The target is a type VI secretion system FHA domain-containing protein from the Telluria group.

Target sequence: MLETSTEHHTAEALMAAFQRGAGVQPNWQLTPEFMEMLGKLVGTSISGAHSLLLNRAELKRNIHADATVVVVRNNNPLKFLPDSQAAKTQMLRKKMPGFMGPVEALEDAFADLSTHQKCVKAGMEGAVAEALARISPQAIEDKQKRGVLGTALPMARKAALWDSYRASHAALLTATASDFNATLGDAFLSAYERRQDEME

Starting minibinder sequence: SARMQELVRLLMKAAGITRPLSEREMNTFQLLIMYLQEYANEMTFEQFADEVERVLRLNGVEVKLSEEKARKLYDAIRS

Predicted complex (target, then binder):
């Protein structure tokens, strides 16, 4: 319920305030249709940010991204609440003690999402680098040192290295297909967190 | 406040937590209770219990609520 106010506001004053907040001058008139469109724009934006934050939280949970990153209270309703309608309600209704305001909440959300996107890219690069390192020529050669490669004919040595590569590649392919997190999750997480620390 | 402390205790009992809460967990519980105080009268018990578990899980506290004790919390918050 809005507090009773002794002020009455003209449509012109309301539109001017909107233009100052939005930073652009829309060519629409203040009509019920325009207000409905704004409501949809705001609701969609909040729901979109909330959905992306839920995706971020799920990724961190699945790969065990360090949950100890922040010890301080997380008072952003977009990060605290699991339901999109609840988050919208909290953003657009009476400010509760303990939650940040709606503009700050969206700014915080998009800053985190931007950082997260860059960290995911770093994580993917780290996982690929680790996968390639595990089947690198050096890694394959190191596995073959347990055999008789030091005295083997060059052609026999190359044949053994190829067989070892095929086995290692098949094992890595199978492991990543069955459980990416167990196979490459640590490499992903290390690179993800390193990039996150650099950007904080 | 004494009421917030009582409600935190009831939530801990419903979640089966007997150890002291960490600072982060305490903050999560207090913020959740403040949120529930505002909206619990608009929820059935089933909605309330589901919301509590979902909020806690999203905030890093994996719990399964005792139905009996969760109902005591629900009634206390709405009183």
């Amino acid at each position: 319920m809005l507090e009773t106010s002794t002020e009455h506001h003209t449509a012109e004053a309301l539109m001017a305030a909107f233009q100052r907040g939005a930073g652009v001058q829309p060519n629409w008139q203040l009509t019920p249709e325009f207000m409905e469109m704004l409501g949809k724009l705001v609701g969609t934006s909040i729901s979109g940010a909330h959905s992306l934050l839920l995706n971020r939280a799920e990724l961190k949970r699945n790969i065990h991204a360090d949950a100890t990153v922040v010890v301080v209270r997380n008072n952003n309703p977009l990060k605290f609440l699991p339901d999109s309608q609840a988050a919208k309600t909290q953003m657009l209704r009476k400010k509760m003690p303990g939650f940040m305001g709606p503009v700050e909440a969206l700014e915080d959300a998009f800053a985190d999402l931007s950082t997260h996107q860059k960290c995911v890219k770093a994580g993917m690069e780290g996982a690929v680098a680790e996968a390639l390192a595990r089947i690198s020529p050096q890694a394959i050669e190191d596995k073959q040192k347990r055999g008789v490669l030091g005295t083997a004919l060059p052609m026999a040595r190359k044949a053994a290295l190829w067989d070892s590569y095929r086995a290692s590649h098949a094992a890595l392919l199978t492991a990543t297909a069955s459980d990416f997190n167990a196979t490459l999750g640590d490499a992903f997480l290390s690179a993800y967190e390193r990039r996150q620390d650099e950007m904080e | 406040s004494a009421r917030m402390q009582e409600l935190v205790r009831l939530l801990m009992k419903a979640a089966g937590i007997t150890r002291p809460l960490s600072e982060r967990e305490m903050n999560t519980f207090q913020l959740l209770i403040m949120y529930l105080q505002e909206y619990a009268n608009e929820m059935t018990f089933e909605q309330f219990a589901d919301e509590v578990e979902r909020v806690l899980r999203l905030n890093g506290v994996e719990v399964k609520l005792s139905e009996e004790k969760a109902r005591k919390l629900y009634d206390a918050i709405r009183s």

All structures and binding changes here are computed predictions, not measurements.

## Step 1: L58->M + N59->D

Q: In binder helix 3, L58 rests against target L54, L81 and P82, while binder N59 touches target F80 and hydrogen-bonds to its backbone. Does L58->M + N59->D make the binder stickier?

A: No, it is predicted to be far less sticky, so the starting sequence remains the working design. No reliable bound arrangement emerges. Aspartate may put an unwelcome charge beside target F80, but either substitution could be responsible.

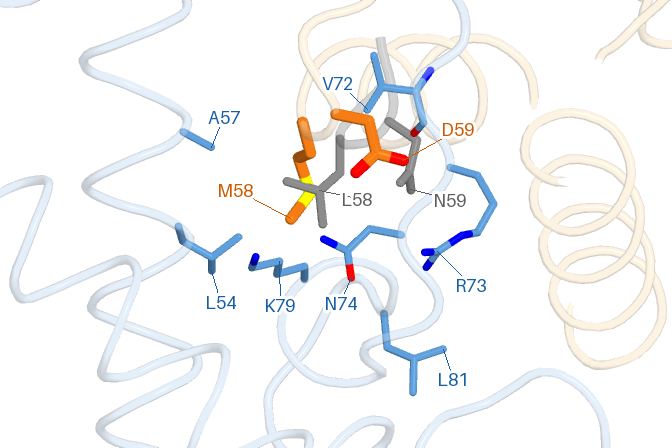
L58->M + N59->D near target L54, K79 and L81, with old side chains gray, new ones orange and target residues blue. Each close-up shows one of several predicted models, with close polar atoms joined by dashes; only those that persist from model to model count as bonds in the text.

## Step 2: R57->Y

Q: Binder R57, in helix 3, only grazes target R61. If R57->Y is the only difference, does binding remain the same?

A: Yes, predicted binding is about the same, and R57 stays. Tyrosine leans against target R61, but that contact apparently adds little.

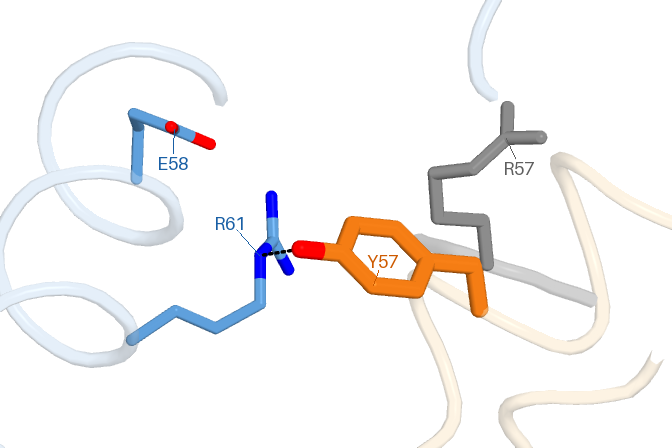
R57->Y beside target E58 and R61.

## Step 3: T28->I

Q: Binder T28, in helix 2, just brushes target F80. Should we anticipate weaker binding with T28->I?

A: No, far better binding is expected, and I28 enters the working design. Isoleucine nestles against target V70 and F80, probably suiting this greasy patch better than small, polar threonine. Nearby, binder R24 and N27 gain hydrogen bonds to the backbone of target T68 and V70, respectively, and N27 trades contact with target R73 for V70.

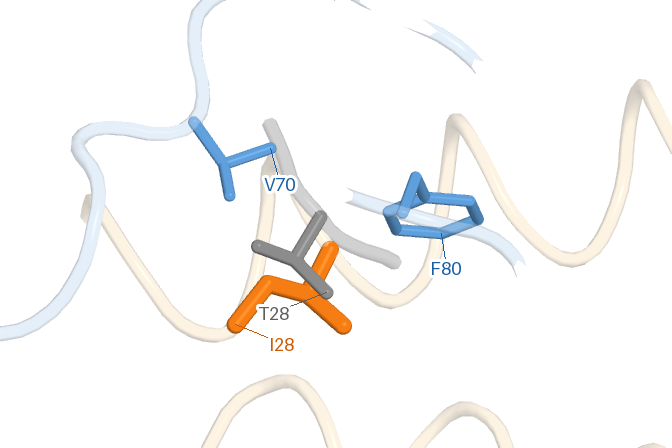
T28->I beside target V70 and F80.

## Step 4: R54->W

Q: Binder R54, in helix 3, lies against target P82 and D83, hydrogen-bonding to the former's backbone and forming a salt bridge with the latter. With R54->W, is the complex more or less stable?

A: Far less stable, by prediction, so R54 stays. The variant cannot be placed with confidence. Tryptophan is bulky and uncharged, so losing the pairing with target D83 is a plausible cause.

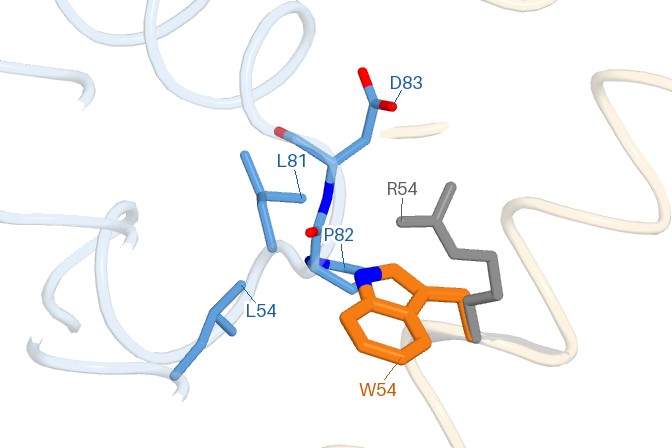
R54->W overlaid on the working design's pose, near target P82 and D83.

## Step 5: E38->S + E42->W

Q: Binder E38, in helix 2, skims target M96, and binder loop residue E42 forms a salt bridge with target R93. Which binds more tightly, E38->S + E42->W or the working design?

A: The working design, by a wide predicted margin, and it is retained. The variant has no convincing binding mode. Removing negative charges near target R93 and K94 may hurt, though the substitutions' effects cannot be separated.

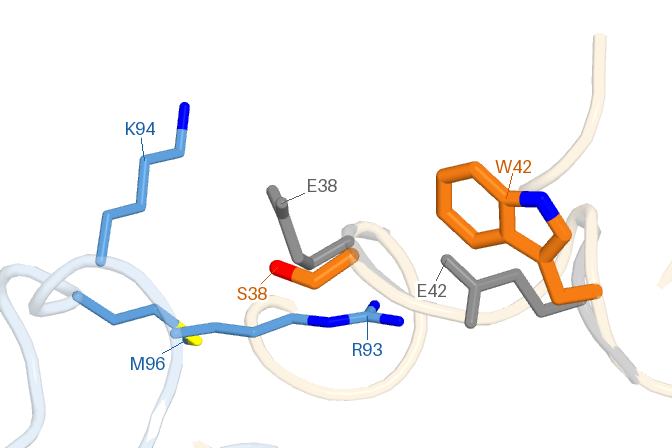
E38->S + E42->W overlaid on the working design's pose, near target R93, K94 and M96.

## Step 6: L31->M

Q: Binder L31, in helix 2, sits among target N75, F80, G98 and F99. Does L31->M make the binder stickier?

A: No, it is modelled as less sticky, and L31 stays. Methionine reaches the same residues, and binder E38 gains contact with target M96, so the contacts do not explain the decline. Perhaps branched leucine fits more snugly than flexible methionine.

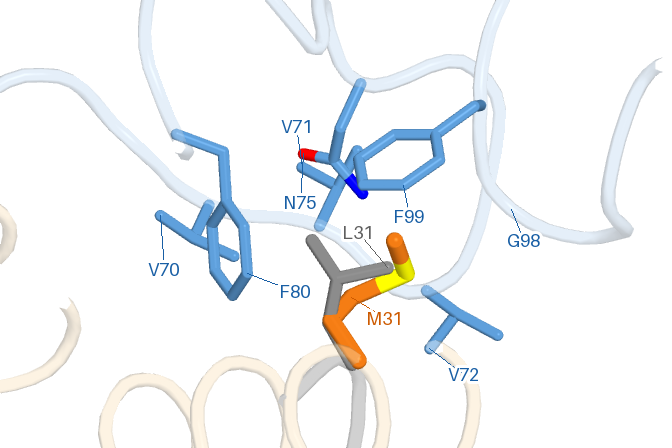
L31->M among target N75, F80, G98 and F99.

## Step 7: V55->T + E67->Y

Q: Binder V55, in helix 3, touches target F80 and P82, while binder E67, in helix 4, has no lasting target contact. With only V55->T + E67->Y changed, does binding remain the same?

A: No, predicted binding increases, and both substitutions carry forward. T55 keeps valine's partners, and Y67 finds no consistent partner. Binder E51 gains contact with target P82, while binder R54 and L58 lose packing against target D83 and F80, respectively. These shifts offer no clear explanation, and neither substitution can be credited alone.

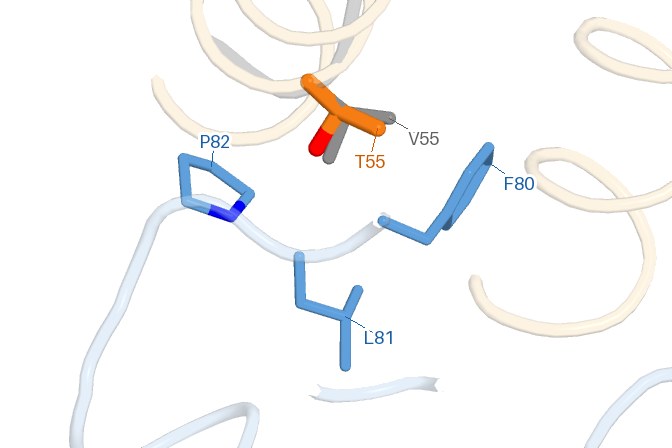
V55->T beside target F80, L81 and P82.

## Step 8: K69->A

Q: Binder K69, in helix 4, makes no persistent contact with the target. Should we anticipate weaker binding with K69->A?

A: No, comparable binding is expected, and the working design is unchanged. Alanine does not engage the target either, which likely explains the indifference.

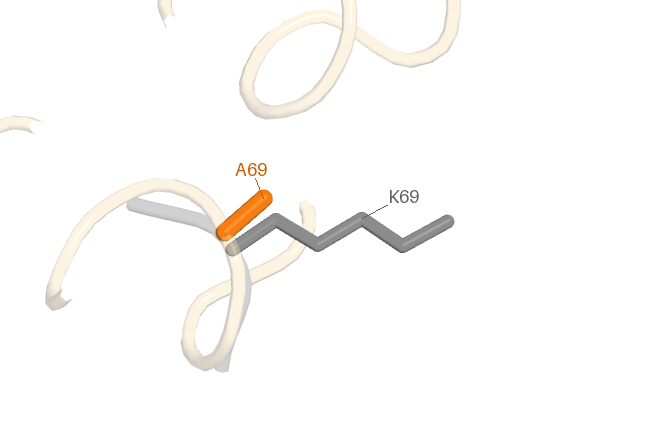
K69->A, with no target residue close enough to draw.

## Step 9: S66->N

Q: Binder S66 lies in a loop and lacks a regular target partner. With S66->N, is the complex more or less stable?

A: About equally stable in the prediction, so S66 stays. Asparagine also lacks a partner, so this polar swap probably leaves the interface undisturbed.

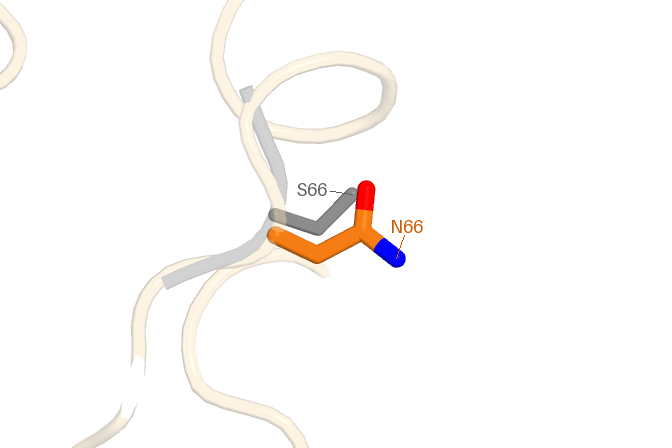
S66->N, with no target residue within drawing range.

## Step 10: R24->N + L31->F

Q: In binder helix 2, R24 hydrogen-bonds to the backbone of target T68, and binder L31 contacts target N75, F80, G98 and F99. Which binds more tightly, R24->N + L31->F or the working design?

A: The working design is predicted to bind far more tightly, and it stays. Binder N24 touches target V71 and V72, bonding to V71's backbone instead of T68's. Binder F31 gains target R73 and N74 but loses F99. Binder N27 abandons target V70 and V71 for R73, while binder E25 and I28 pick up target V71. The larger ring may displace helix 2, though either substitution could drive this rearrangement.

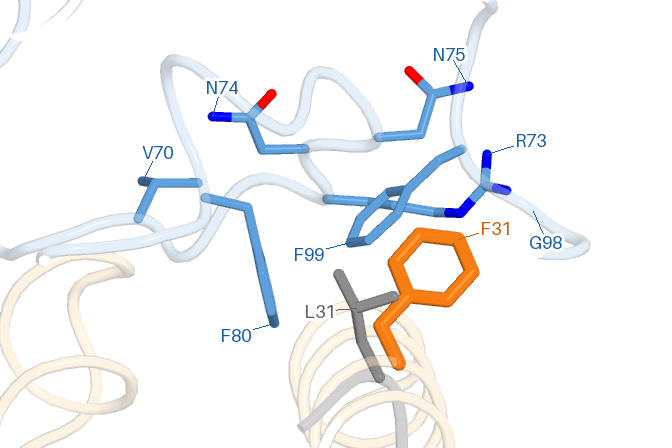
L31->F among target R73, N74, N75, F80 and F99.

## Step 11: L31->M

Q: With T55 and Y67 now in the binder, its L31 still meets target N75, F80, G98 and F99. Does L31->M make this version stickier?

A: No, it is again predicted to be less sticky and is set aside. This time methionine loses target N75. Since step 6 declines with that contact intact, side-chain shape is the likelier shared cause.

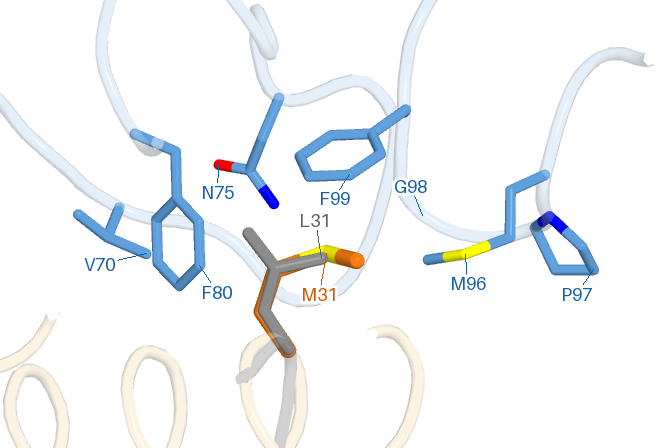
L31->M near target N75, F80, G98 and F99.

## Step 12: I28->W + L31->E

Q: Binder I28 touches target V70 and F80, beside binder L31 in its site of target N75, F80, G98 and F99. If I28->W + L31->E is the only difference, does binding remain the same?

A: No, computed binding falls sharply, and neither substitution is kept. No trustworthy complex emerges. Tryptophan may crowd the patch, glutamate may bury a charge among aromatic rings, or both.

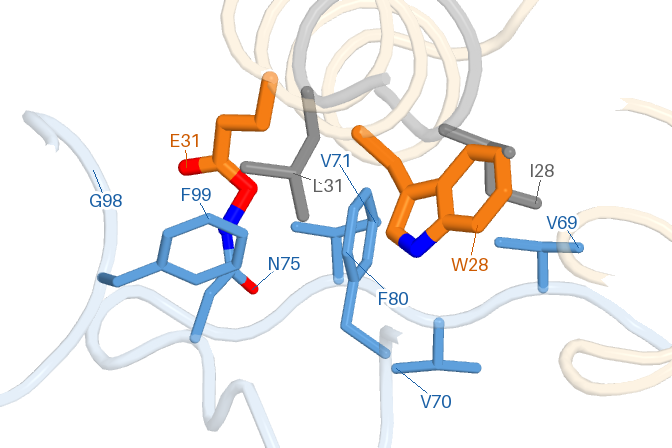
I28->W + L31->E near target V70, N75, F80 and F99.

## Step 13: R54->M

Q: Binder R54 touches target P82, bonds to its backbone and pairs with the charge of target D83. Should we anticipate weaker binding with R54->M?

A: Yes, far weaker binding is expected, so R54 stays. The variant's placement is uncertain. Slender methionine fares poorly just as tryptophan does, suggesting that the loss of arginine's charged tip matters more than bulk.

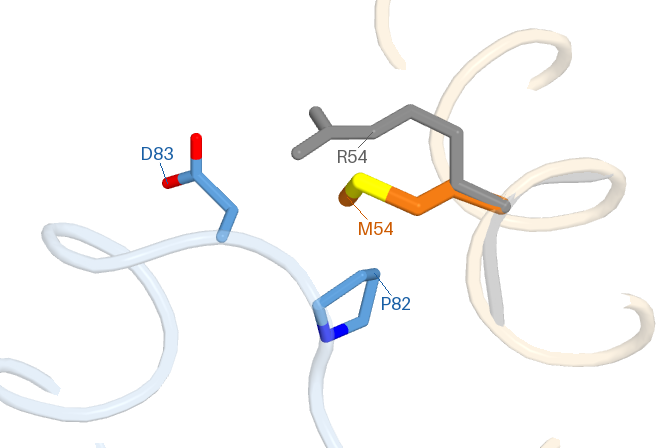
R54->M overlaid on the working design's pose, beside target P82 and D83.

## Step 14: Y35->F + Y39->S

Q: In binder helix 2, Y35 rests on target L81, while binder Y39 contacts target T89 and R93 and hydrogen-bonds to Q90. With Y35->F + Y39->S, is the complex more or less stable?

A: Much less stable, as modelled, and both tyrosines stay. No dependable bound structure is found. The missing hydroxyl at 35, the missing ring at 39, or both could be responsible.

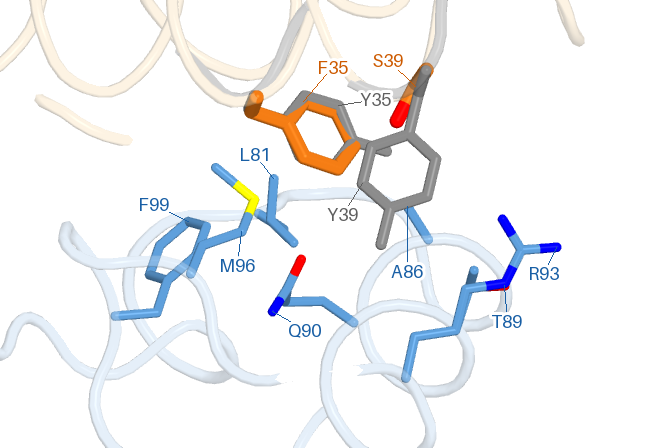
Y35->F + Y39->S overlaid on the working design's pose, near target L81, T89, Q90 and R93.

## Step 15: E51->F

Q: Binder E51, in helix 3, lies against target P82. Which binds more tightly, E51->F or the working design?

A: The variant is predicted to bind more tightly and becomes the working design. Phenylalanine covers target P82 and A86, a nonpolar surface that probably suits a ring better than a carboxylate. The gain comes despite lost hydrogen bonds from binder Y39 to target Q90 and from binder R54 to the target P82 backbone.

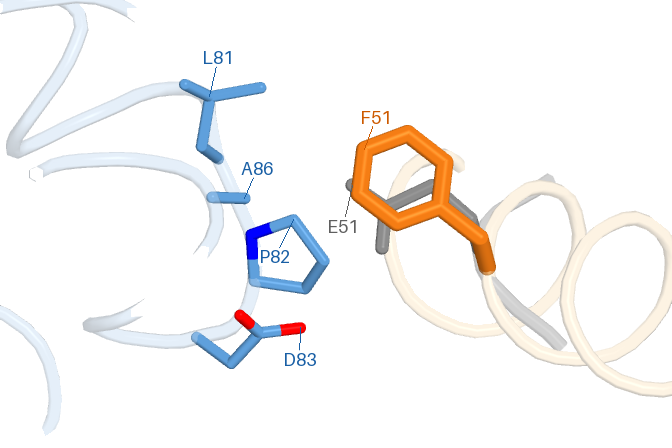
E51->F beside target P82 and A86.

## Step 16: Y39->H

Q: Binder Y39 now leans on target T89 and R93. Does Y39->H make the binder stickier?

A: No, it is predicted to be about equally sticky, and Y39 stays. Histidine only brushes target T89, Q90 and R93, suggesting that close packing here is dispensable.

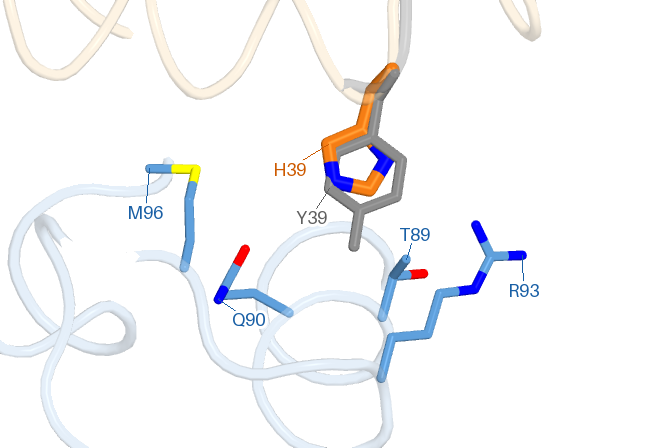
Y39->H near target T89, Q90 and R93.

## What the target wants

The best design overall carries T28->I + E51->F + V55->T + E67->Y. It has a confidently modelled interface and is predicted to bind far better than the start.

Its sequence: SARMQELVRLLMKAAGITRPLSEREMNIFQLLIMYLQEYANEMTFEQFADFVERTLRLNGVEVKLSYEKARKLYDAIRS

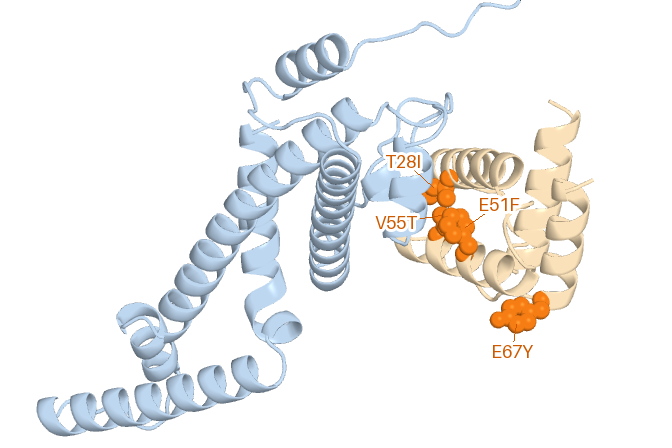
The whole final complex, with the target pale blue, the binder pale orange and side chains that differ from the start as orange spheres.

The predictions favor a nonpolar core around target F80 and P82, supplied by binder helices 2 and 3. They favor isoleucine at binder position 28 against target V70 and F80, leucine at 31 against target F80 and F99, and phenylalanine at 51 over target P82 and A86. Binder L32, Y35, T55 and L58 complete this surface, though their individual contributions are untested.

Around that core, they favor arginine at binder position 54, facing target D83. The best design also has binder R24, N27 and N59 bonding to the target backbone, and binder E38 and E42 pairing with target K94 and R93, respectively, though none is tested alone.

Binder positions 39, 57, 66 and 69 tolerate the single substitutions tried. The predictions argue against methionine at 31 and uncharged replacements at 54. Less certainly, since the evidence comes from pairs, they discourage a ring or charge at 31, tryptophan at 28, and changing 35 and 39, 38 and 42, or 58 and 59 together as tried here.